# Tuning a minibinder against Streptomyces XerC

The target is the site-specific tyrosine recombinase XerC from Streptomyces, possibly a single domain of it.

Target sequence: MTIEPVTEPGSWGALRVPRARVVPLSAPPASYTAAVERYLTGAGIAKSSARIYRISLTTWGWMLAGEPAPTGPARRGAKPPVFPVPAIDDPALPEVLAELAAARADETDADTVNRELSIARKAIGWWQRQGWIVGDPTIGIERRPAPPDRTKALAEKGCR

Starting binder sequence: QSSSSRRRRRRRRRLMRRIFAEFMKRAREYNQAAQAGGGESYEEAYRKFQEALREFRRQREEVRRQ

Predicted complex (target, then binder):
Amino acid sequence: MTIEPVTEPGSWGALRVPRARVVPLSAPPASYTAAVERYLTGAGIAKSSARIYRISLTTWGWMLAGEPAPTGPARRGAKPPVFPVPAIDDPALPEVLAELAAARADETDADTVNRELSIARKAIGWWQRQGWIVGDPTIGIERRPAPPDRTKALAEKGCR
Amino acid sequence: QSSSSRRRRRRRRRLMRRIFAEFMKRAREYNQAAQAGGGESYEEAYRKFQEALREFRRQREEVRRQ
């Protein structure tokens, strides 16, 4: 029986985290992008995977903040969106994500959408363990089958 | 003819896309206001996103009734 609610380093001295009011190990990140970086570092994501995970999670962060992800040269100067992490728990977010997944599937192939959602679920699970969110808004999104005409999709670079 | 059924489905798709685009616009506006640091807190951004999400649900429900 150990004191798990109080693991945050710093000058806690005689102070302890109230049990009825859970304080995360650190304050929730100010932005979704910061939460992504905390996940990539804190969950021990291998360097070879981290680039793909960051691109995937960042793309979805832009879409959640009401913008398509920047492409090409626009990526270099783009400021990250400030999407509030607790909004992930909003009861409407599963429906928002379902719409985003459908729109995403119109822009890229099914394998890409499925991979992006798998990565999102892993990040969500890690954020749940940090106490920043409670639910999983991806629970109602189905896996998409691969497109039957892959040659045309590849010519369009997975668009359709 | 069955053209009314196809027309109804197209109208529903357009309305759904418009509702979703309006939600995305609101999300962008709240995000940009929070980025500007106009004194707002994380909690205020959360409340504004919650309102936008509630409006999105209300509008979707209305479209579903059609």

Every gain, loss and neutral effect below, like every structure, is computed rather than measured.

## Trial 1: Met24→Gln

For the Met24→Gln variant, we'd expect binding to be stronger than that of the starting design, our first running best. Met24, on the binder's first helix, rests against the target's Gly66 and Leu100. Glutamine only grazes those residues and nearby Met63, while the binder's Tyr42 loses touch with the target's Pro86.

These thinner contacts don't explain the gain. Glutamine is close to methionine in length but polar, which might suit a partly exposed position. Gln24 is carried forward.

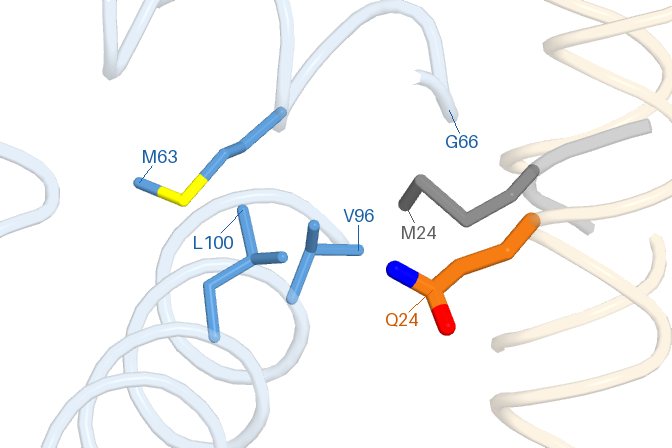
Met24→Gln beside the target's Met63, Gly66 and Leu100, with the old side chain in gray, the new one in orange and target residues in blue. Only one of the repeated predictions is pictured each time, with dashes for its possible hydrogen bonds; only those that persist from model to model count as bonds in the text.

## Trial 2: Arg60→Tyr

The Arg60→Tyr variant is built from the running best and is predicted to bind neither more nor less strongly. Arg60, on the binder's second helix, lies against the target's Glu95 and forms a salt bridge with it. Tyrosine keeps the packing but has no charge to offer.

The salt bridge may be worth little here, as is common when water competes for both partners, or the ring may make up for it. Arg60 stays.

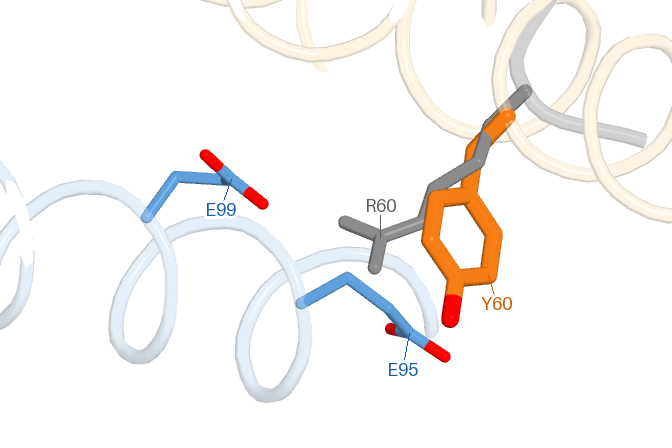
Arg60→Tyr with the target's Glu95 and Glu99.

## Trial 3: Phe23→Trp

Phe23→Trp seems to diminish predicted affinity. Phe23 reaches from the binder's first helix to the target's Val96, a match between two nonpolar side chains. With tryptophan, the binder cannot be placed reliably on the target, so there are no new contacts to compare.

The double ring may simply be too large for the space. Phe23 is kept.

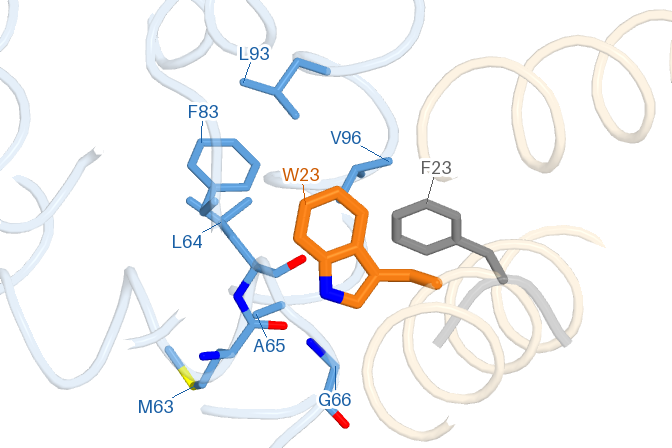
Phe23→Trp laid onto the earlier design's pose, with target residues including Leu64, Phe83, Leu93 and Val96.

## Trial 4: Gln35→Asp

For the Gln35→Asp variant, we'd expect binding on par with the running best's. Gln35, on the binder's first helix, leans on the target's Lys79 and hydrogen-bonds to the loop backbone at Lys79 and Pro80. The shorter aspartate makes no lasting contact with the target.

Elsewhere, the binder's Asn31, Tyr42 and Leu53 pick up the target's Pro81, Pro86 and Val96, respectively, while the binder's Phe20 loses Val96. These adjustments may offset the loss, or the hydrogen bonds may contribute little. Gln35 remains.

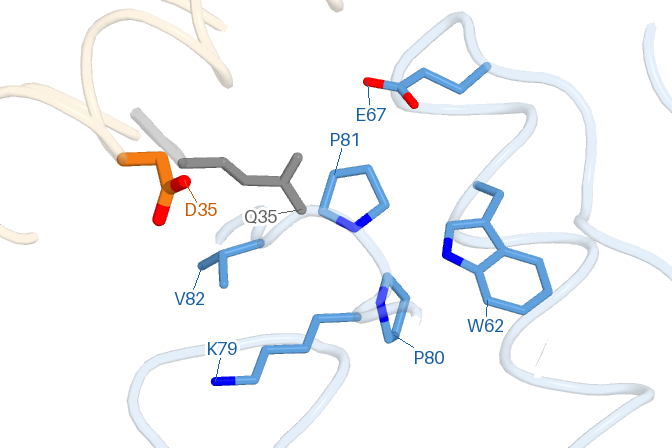
Gln35→Asp near the target's Lys79, Pro80, Pro81 and Val82.

## Trial 5: Ala27→Asp

Built from the running best, the Ala27→Asp variant is predicted to be by far the weaker binder. Ala27, on the binder's first helix, sits against the target's Ala65. The aspartate variant has no trustworthy bound arrangement.

When two alanines touch, the backbones are close together. Aspartate probably crowds this spot and brings a charge where water cannot easily reach it. We keep Ala27.

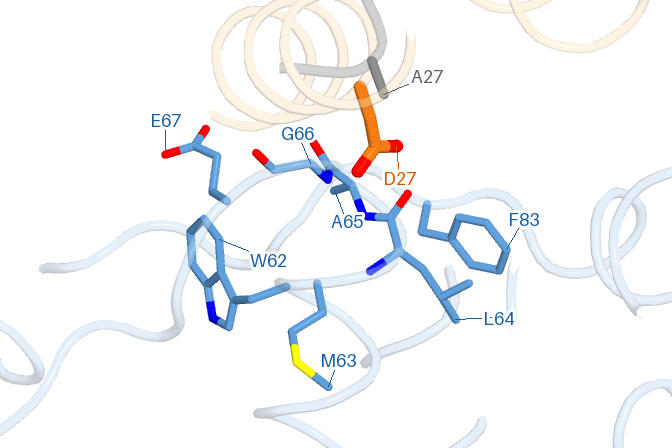
Ala27→Asp superimposed on the earlier design's pose, near the target's Leu64, Ala65, Gly66 and Glu67.

## Trial 6: Phe20→Tyr

Phe20→Tyr seems to cut predicted affinity sharply. The ring of Phe20, on the binder's first helix, lies across a target helix at Val96, Glu99 and Leu100. With tyrosine, the binder's position becomes uncertain.

The only addition is a hydroxyl group. It may be pushed against the nonpolar valine and leucine, or brought near them without a hydrogen-bonding partner to replace water. Phe20 stays.

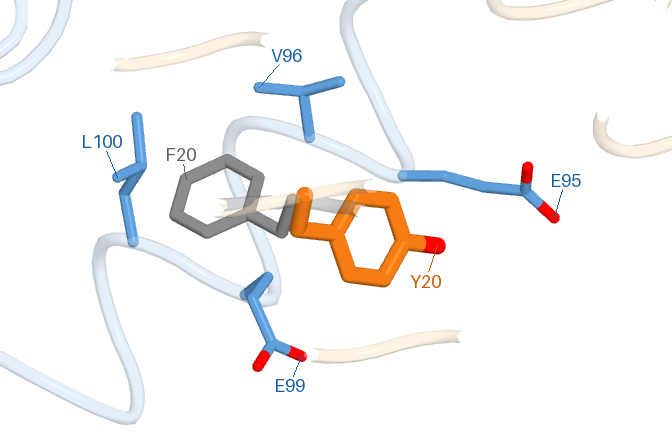
Phe20→Tyr with the target's Glu95, Val96, Glu99 and Leu100.

## Trial 7: Arg28→Asp

For the Arg28→Asp variant, we'd expect much weaker binding than the running best's. Arg28, on the binder's first helix, makes a backbone-to-backbone hydrogen bond with the target's Ala65. It also hydrogen-bonds to the backbone of the target's Gly66 and lies along Gly66 and Glu67. No dependable complex emerges with aspartate.

The replacement shortens the side chain and reverses its charge next to the acidic Glu67, so lost reach and repulsion are both plausible causes. Arg28 is retained.

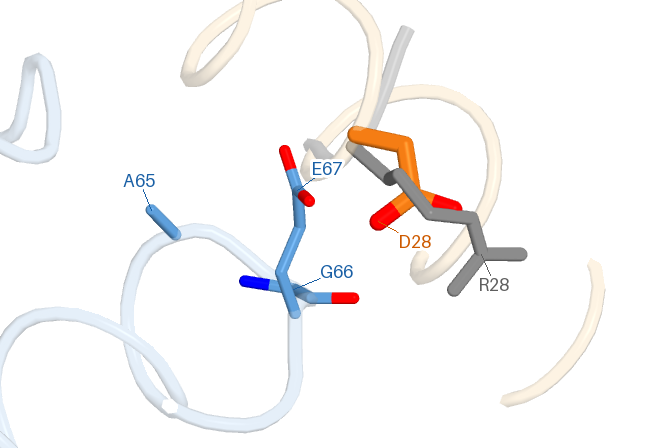
Arg28→Asp laid onto the earlier design's pose, beside the target's Ala65, Gly66 and Glu67.

## Trial 8: Phe49→Tyr

The Phe49→Tyr variant, made from the running best, is predicted to be the stronger binder. Phe49, on the binder's second helix, nestles against the target's Phe83, Pro84 and Ala87. Tyrosine preserves all of this, and it also touches the target's Leu64 and hydrogen-bonds to that residue's backbone.

This is the same chemical change as at binder position 20, but here the hydroxyl has a partner within reach. Adding a hydrogen bond without giving up the ring's packing likely accounts for the gain. Tyr49 joins Gln24 in the running best.

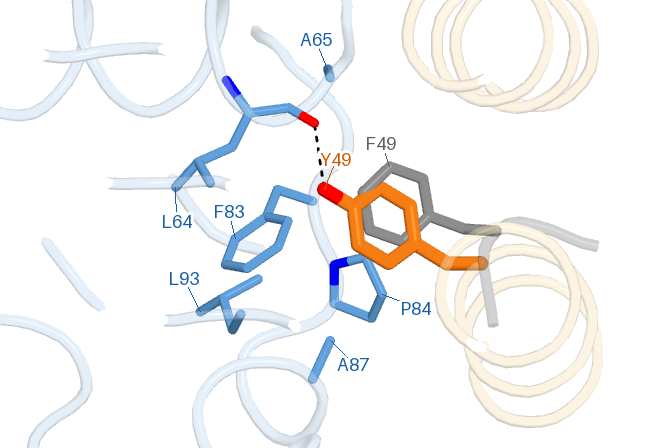
Phe49→Tyr with the target's Leu64, Phe83, Pro84 and Ala87.

## Trial 9: Gln24→Arg

Gln24→Arg seems to lower predicted affinity greatly. In the running best, Gln24 brushes the target's Gly66 and Leu100. Arginine settles against Gly66 but leaves Leu100. Further off, the binder's Arg54 gains a salt bridge to the target's Asp90, while the binder's Phe20 and Leu53 lose the target's Val96 and Ala92, respectively.

A long, charged side chain may unsettle the nonpolar packing in a way that methionine and glutamine do not. The new salt bridge does not appear to compensate. Gln24 stays.

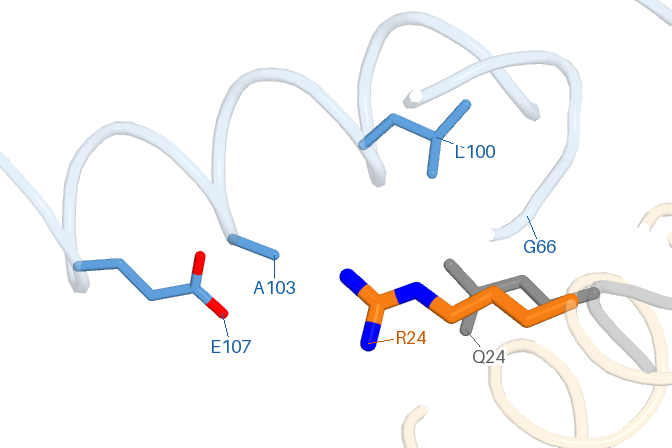
Gln24→Arg with the target's Gly66, Leu100, Ala103 and Glu107.

## Trial 10: Leu53→Asp

For the Leu53→Asp variant, we'd expect binding to fall far below the running best's. Leu53, on the binder's second helix, fits against the target's Asp90, Ala92 and Leu93. The aspartate variant finds no reliable placement.

Aspartate removes hydrophobic surface and would put a negative charge near the target's Asp90. Either could be costly. Leu53 is kept.

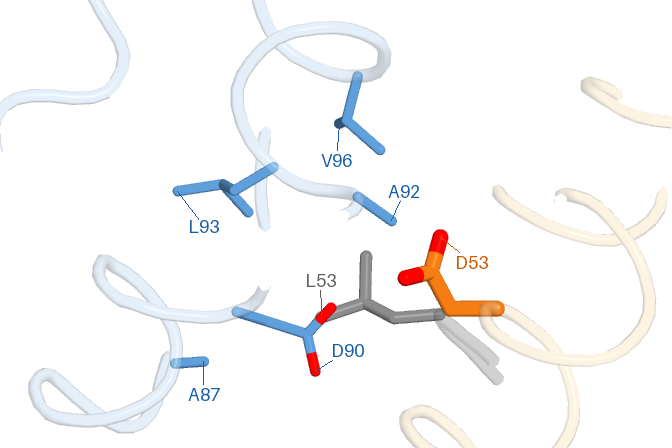
Leu53→Asp overlaid on the earlier design's pose, with the target's Asp90, Ala92, Leu93 and Val96.

## Trial 11: Leu53→Lys

The Leu53→Lys variant is also built from the running best, and it is predicted to be much the weaker binder. Where leucine fits against the target's Asp90, Ala92 and Leu93, lysine leaves the binding arrangement unresolved.

Lysine could in principle pair with Asp90, yet it shows no sign of benefiting. Since both charges fare badly, repulsion alone is an unlikely explanation, and the site probably needs nonpolar packing. Leu53 remains.

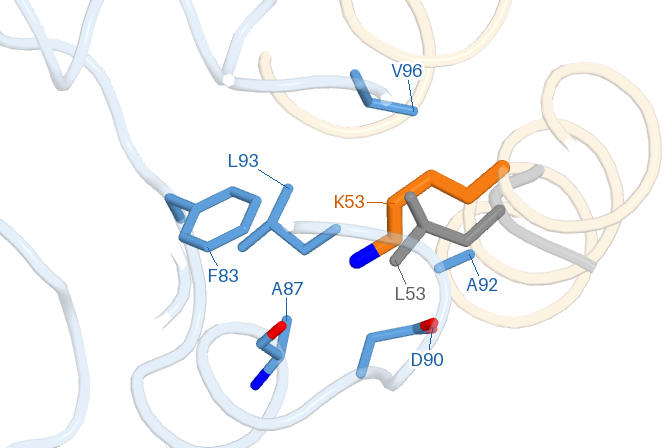
Leu53→Lys among the target's Ala87, Asp90, Ala92 and Leu93.

## Trial 12: Phe20→His

Phe20→His seems to diminish predicted affinity severely. Phenylalanine covers the target's Val96, Glu99 and Leu100, whereas the histidine variant cannot be positioned with confidence.

Histidine is smaller than phenylalanine and tyrosine is larger, but both add polar atoms. Together they suggest that this patch wants a fully nonpolar ring, and that being aromatic is not enough. We keep Phe20.

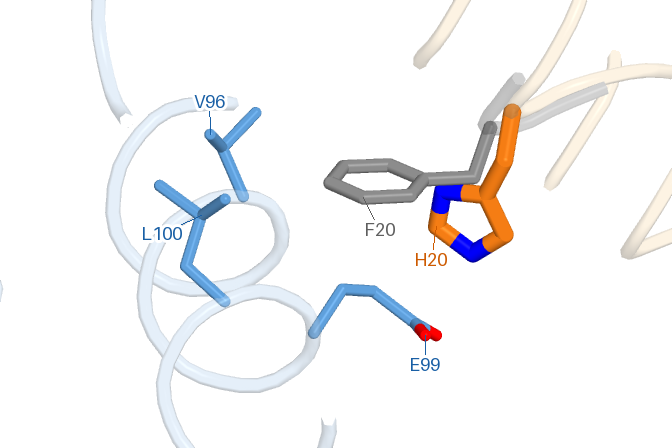
Phe20→His laid onto the earlier design's pose, against the target's Val96, Glu99 and Leu100.

## Trial 13: Arg28→His

For the Arg28→His variant, we'd expect weaker binding than the running best's. Histidine touches the target's Glu67 and hydrogen-bonds to it. It gives up arginine's hydrogen bonds to the backbone of the target's Ala65 and Gly66, along with the packing on Gly66.

The setback is milder than with aspartate. This fits a position that prefers a long, positive side chain, partly tolerates a mostly neutral hydrogen-bond donor and rejects an acid. Arg28 stays.

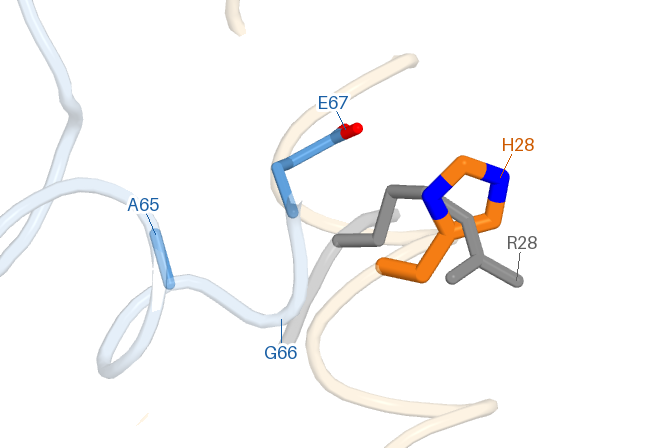
Arg28→His beside the target's Ala65, Gly66 and Glu67.

## Trial 14: Leu53→Ile

Made from the running best, the Leu53→Ile variant is predicted to bind far more weakly. Isoleucine keeps leucine's contacts with the target's Asp90 and Ala92 but no longer reaches Leu93.

The two side chains are isomers, so hydrophobicity cannot be the whole requirement. Isoleucine branches next to the backbone, while leucine carries its bulk further out. Alongside the aspartate and lysine results, this suggests that shape matters too, although the modest change in contacts only partly explains so large a drop. Leu53 is retained.

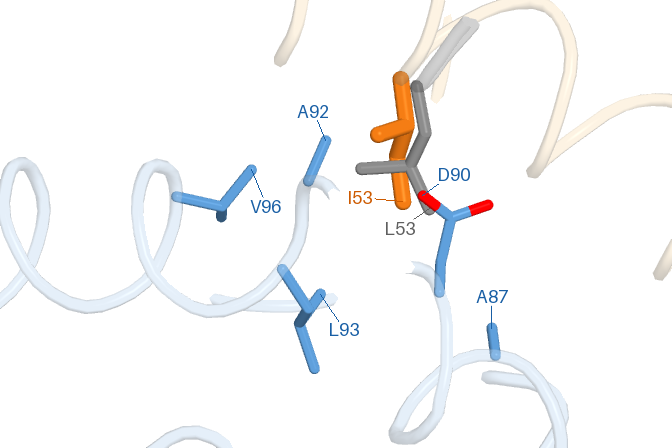
Leu53→Ile with the target's Asp90, Ala92, Leu93 and Val96.

## Trial 15: Tyr49→Ala

Tyr49→Ala seems to reduce predicted affinity drastically. The binder's tyrosine packs against the target's Leu64, Phe83, Pro84 and Ala87 and hydrogen-bonds to the Leu64 backbone. With alanine, no convincing complex is found.

Trimming the side chain to a methyl group removes both ring and hydroxyl, probably leaving a gap. The series of alanine, phenylalanine and tyrosine suggests that the ring is an anchor and the hydroxyl a refinement. Tyr49 stays.

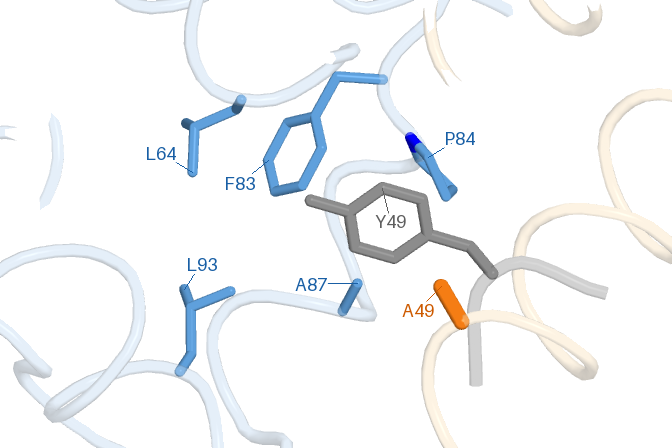
Tyr49→Ala superimposed on the earlier design's pose, with the target's Leu64, Phe83, Pro84 and Ala87.

## Trial 16: Gln50→Leu

For the Gln50→Leu variant, we'd expect stronger binding than the running best's. Gln50, on the binder's second helix, only skims the target's Asp90. Leucine instead packs against the target's Pro84 and Ala87, extending the nonpolar patch that the binder's Tyr49 already uses.

The binder also shifts on the target. Its Gln35 now touches the target's Trp62, and its Tyr42 rests on the target's Pro80 and hydrogen-bonds to that backbone. The gain may come from leucine's own packing, the new seating, or both. Leu50 is carried forward.

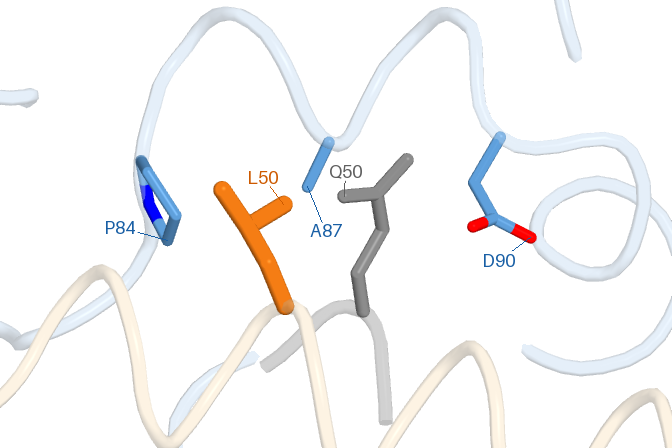
Gln50→Leu with the target's Pro84, Ala87 and Asp90.

## The resulting design

The best design overall combines Met24→Gln, Phe49→Tyr and Gln50→Leu. It is predicted to bind far more strongly than the starting design, and its interface is modelled with confidence.

Final binder sequence: QSSSSRRRRRRRRRLMRRIFAEFQKRAREYNQAAQAGGGESYEEAYRKYLEALREFRRQREEVRRQ

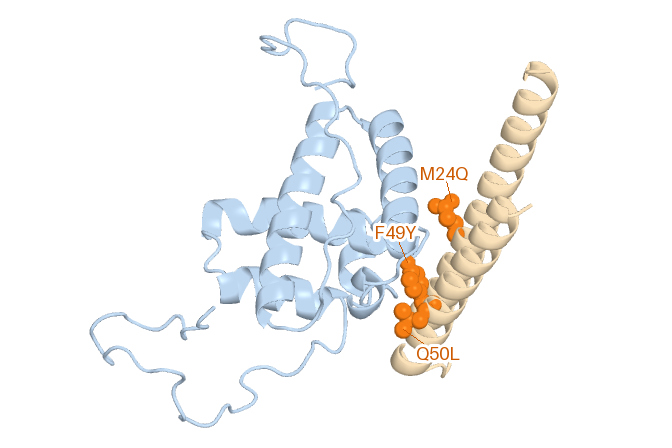
The final complex, with the target in pale blue, the binder in pale orange and the side chains that differ from the start as orange spheres.

## What this target wants from a binder

On the binder's first helix, the predictions favor phenylalanine at positions 20 and 23, against the target surface around Val96. They also favor a small alanine at 27, facing the target's Ala65, and arginine at 28, along the target's Gly66 and Glu67. Glutamine is the best of the residues tried at binder position 24, for reasons the contacts leave unclear.

On the second helix, they favor tyrosine at 49, packing on the target's Phe83, Pro84 and Ala87 while hydrogen-bonding to the Leu64 backbone. Leucine is preferred at binder position 50, on the same patch, and at 53, near the target's Ala87 and Asp90. The polar contacts of the binder's Gln35 and Arg60 look more negotiable, though only one replacement is tested at each.

In the binder, the predictions argue against polar rings at 20, a bulkier ring at 23, arginine at 24, aspartate at 27, aspartate or histidine at 28, loss of the ring at 49, and charge or early branching at 53. Overall, they favor closely fitted nonpolar packing, with polar groups added to it where the target offers a partner.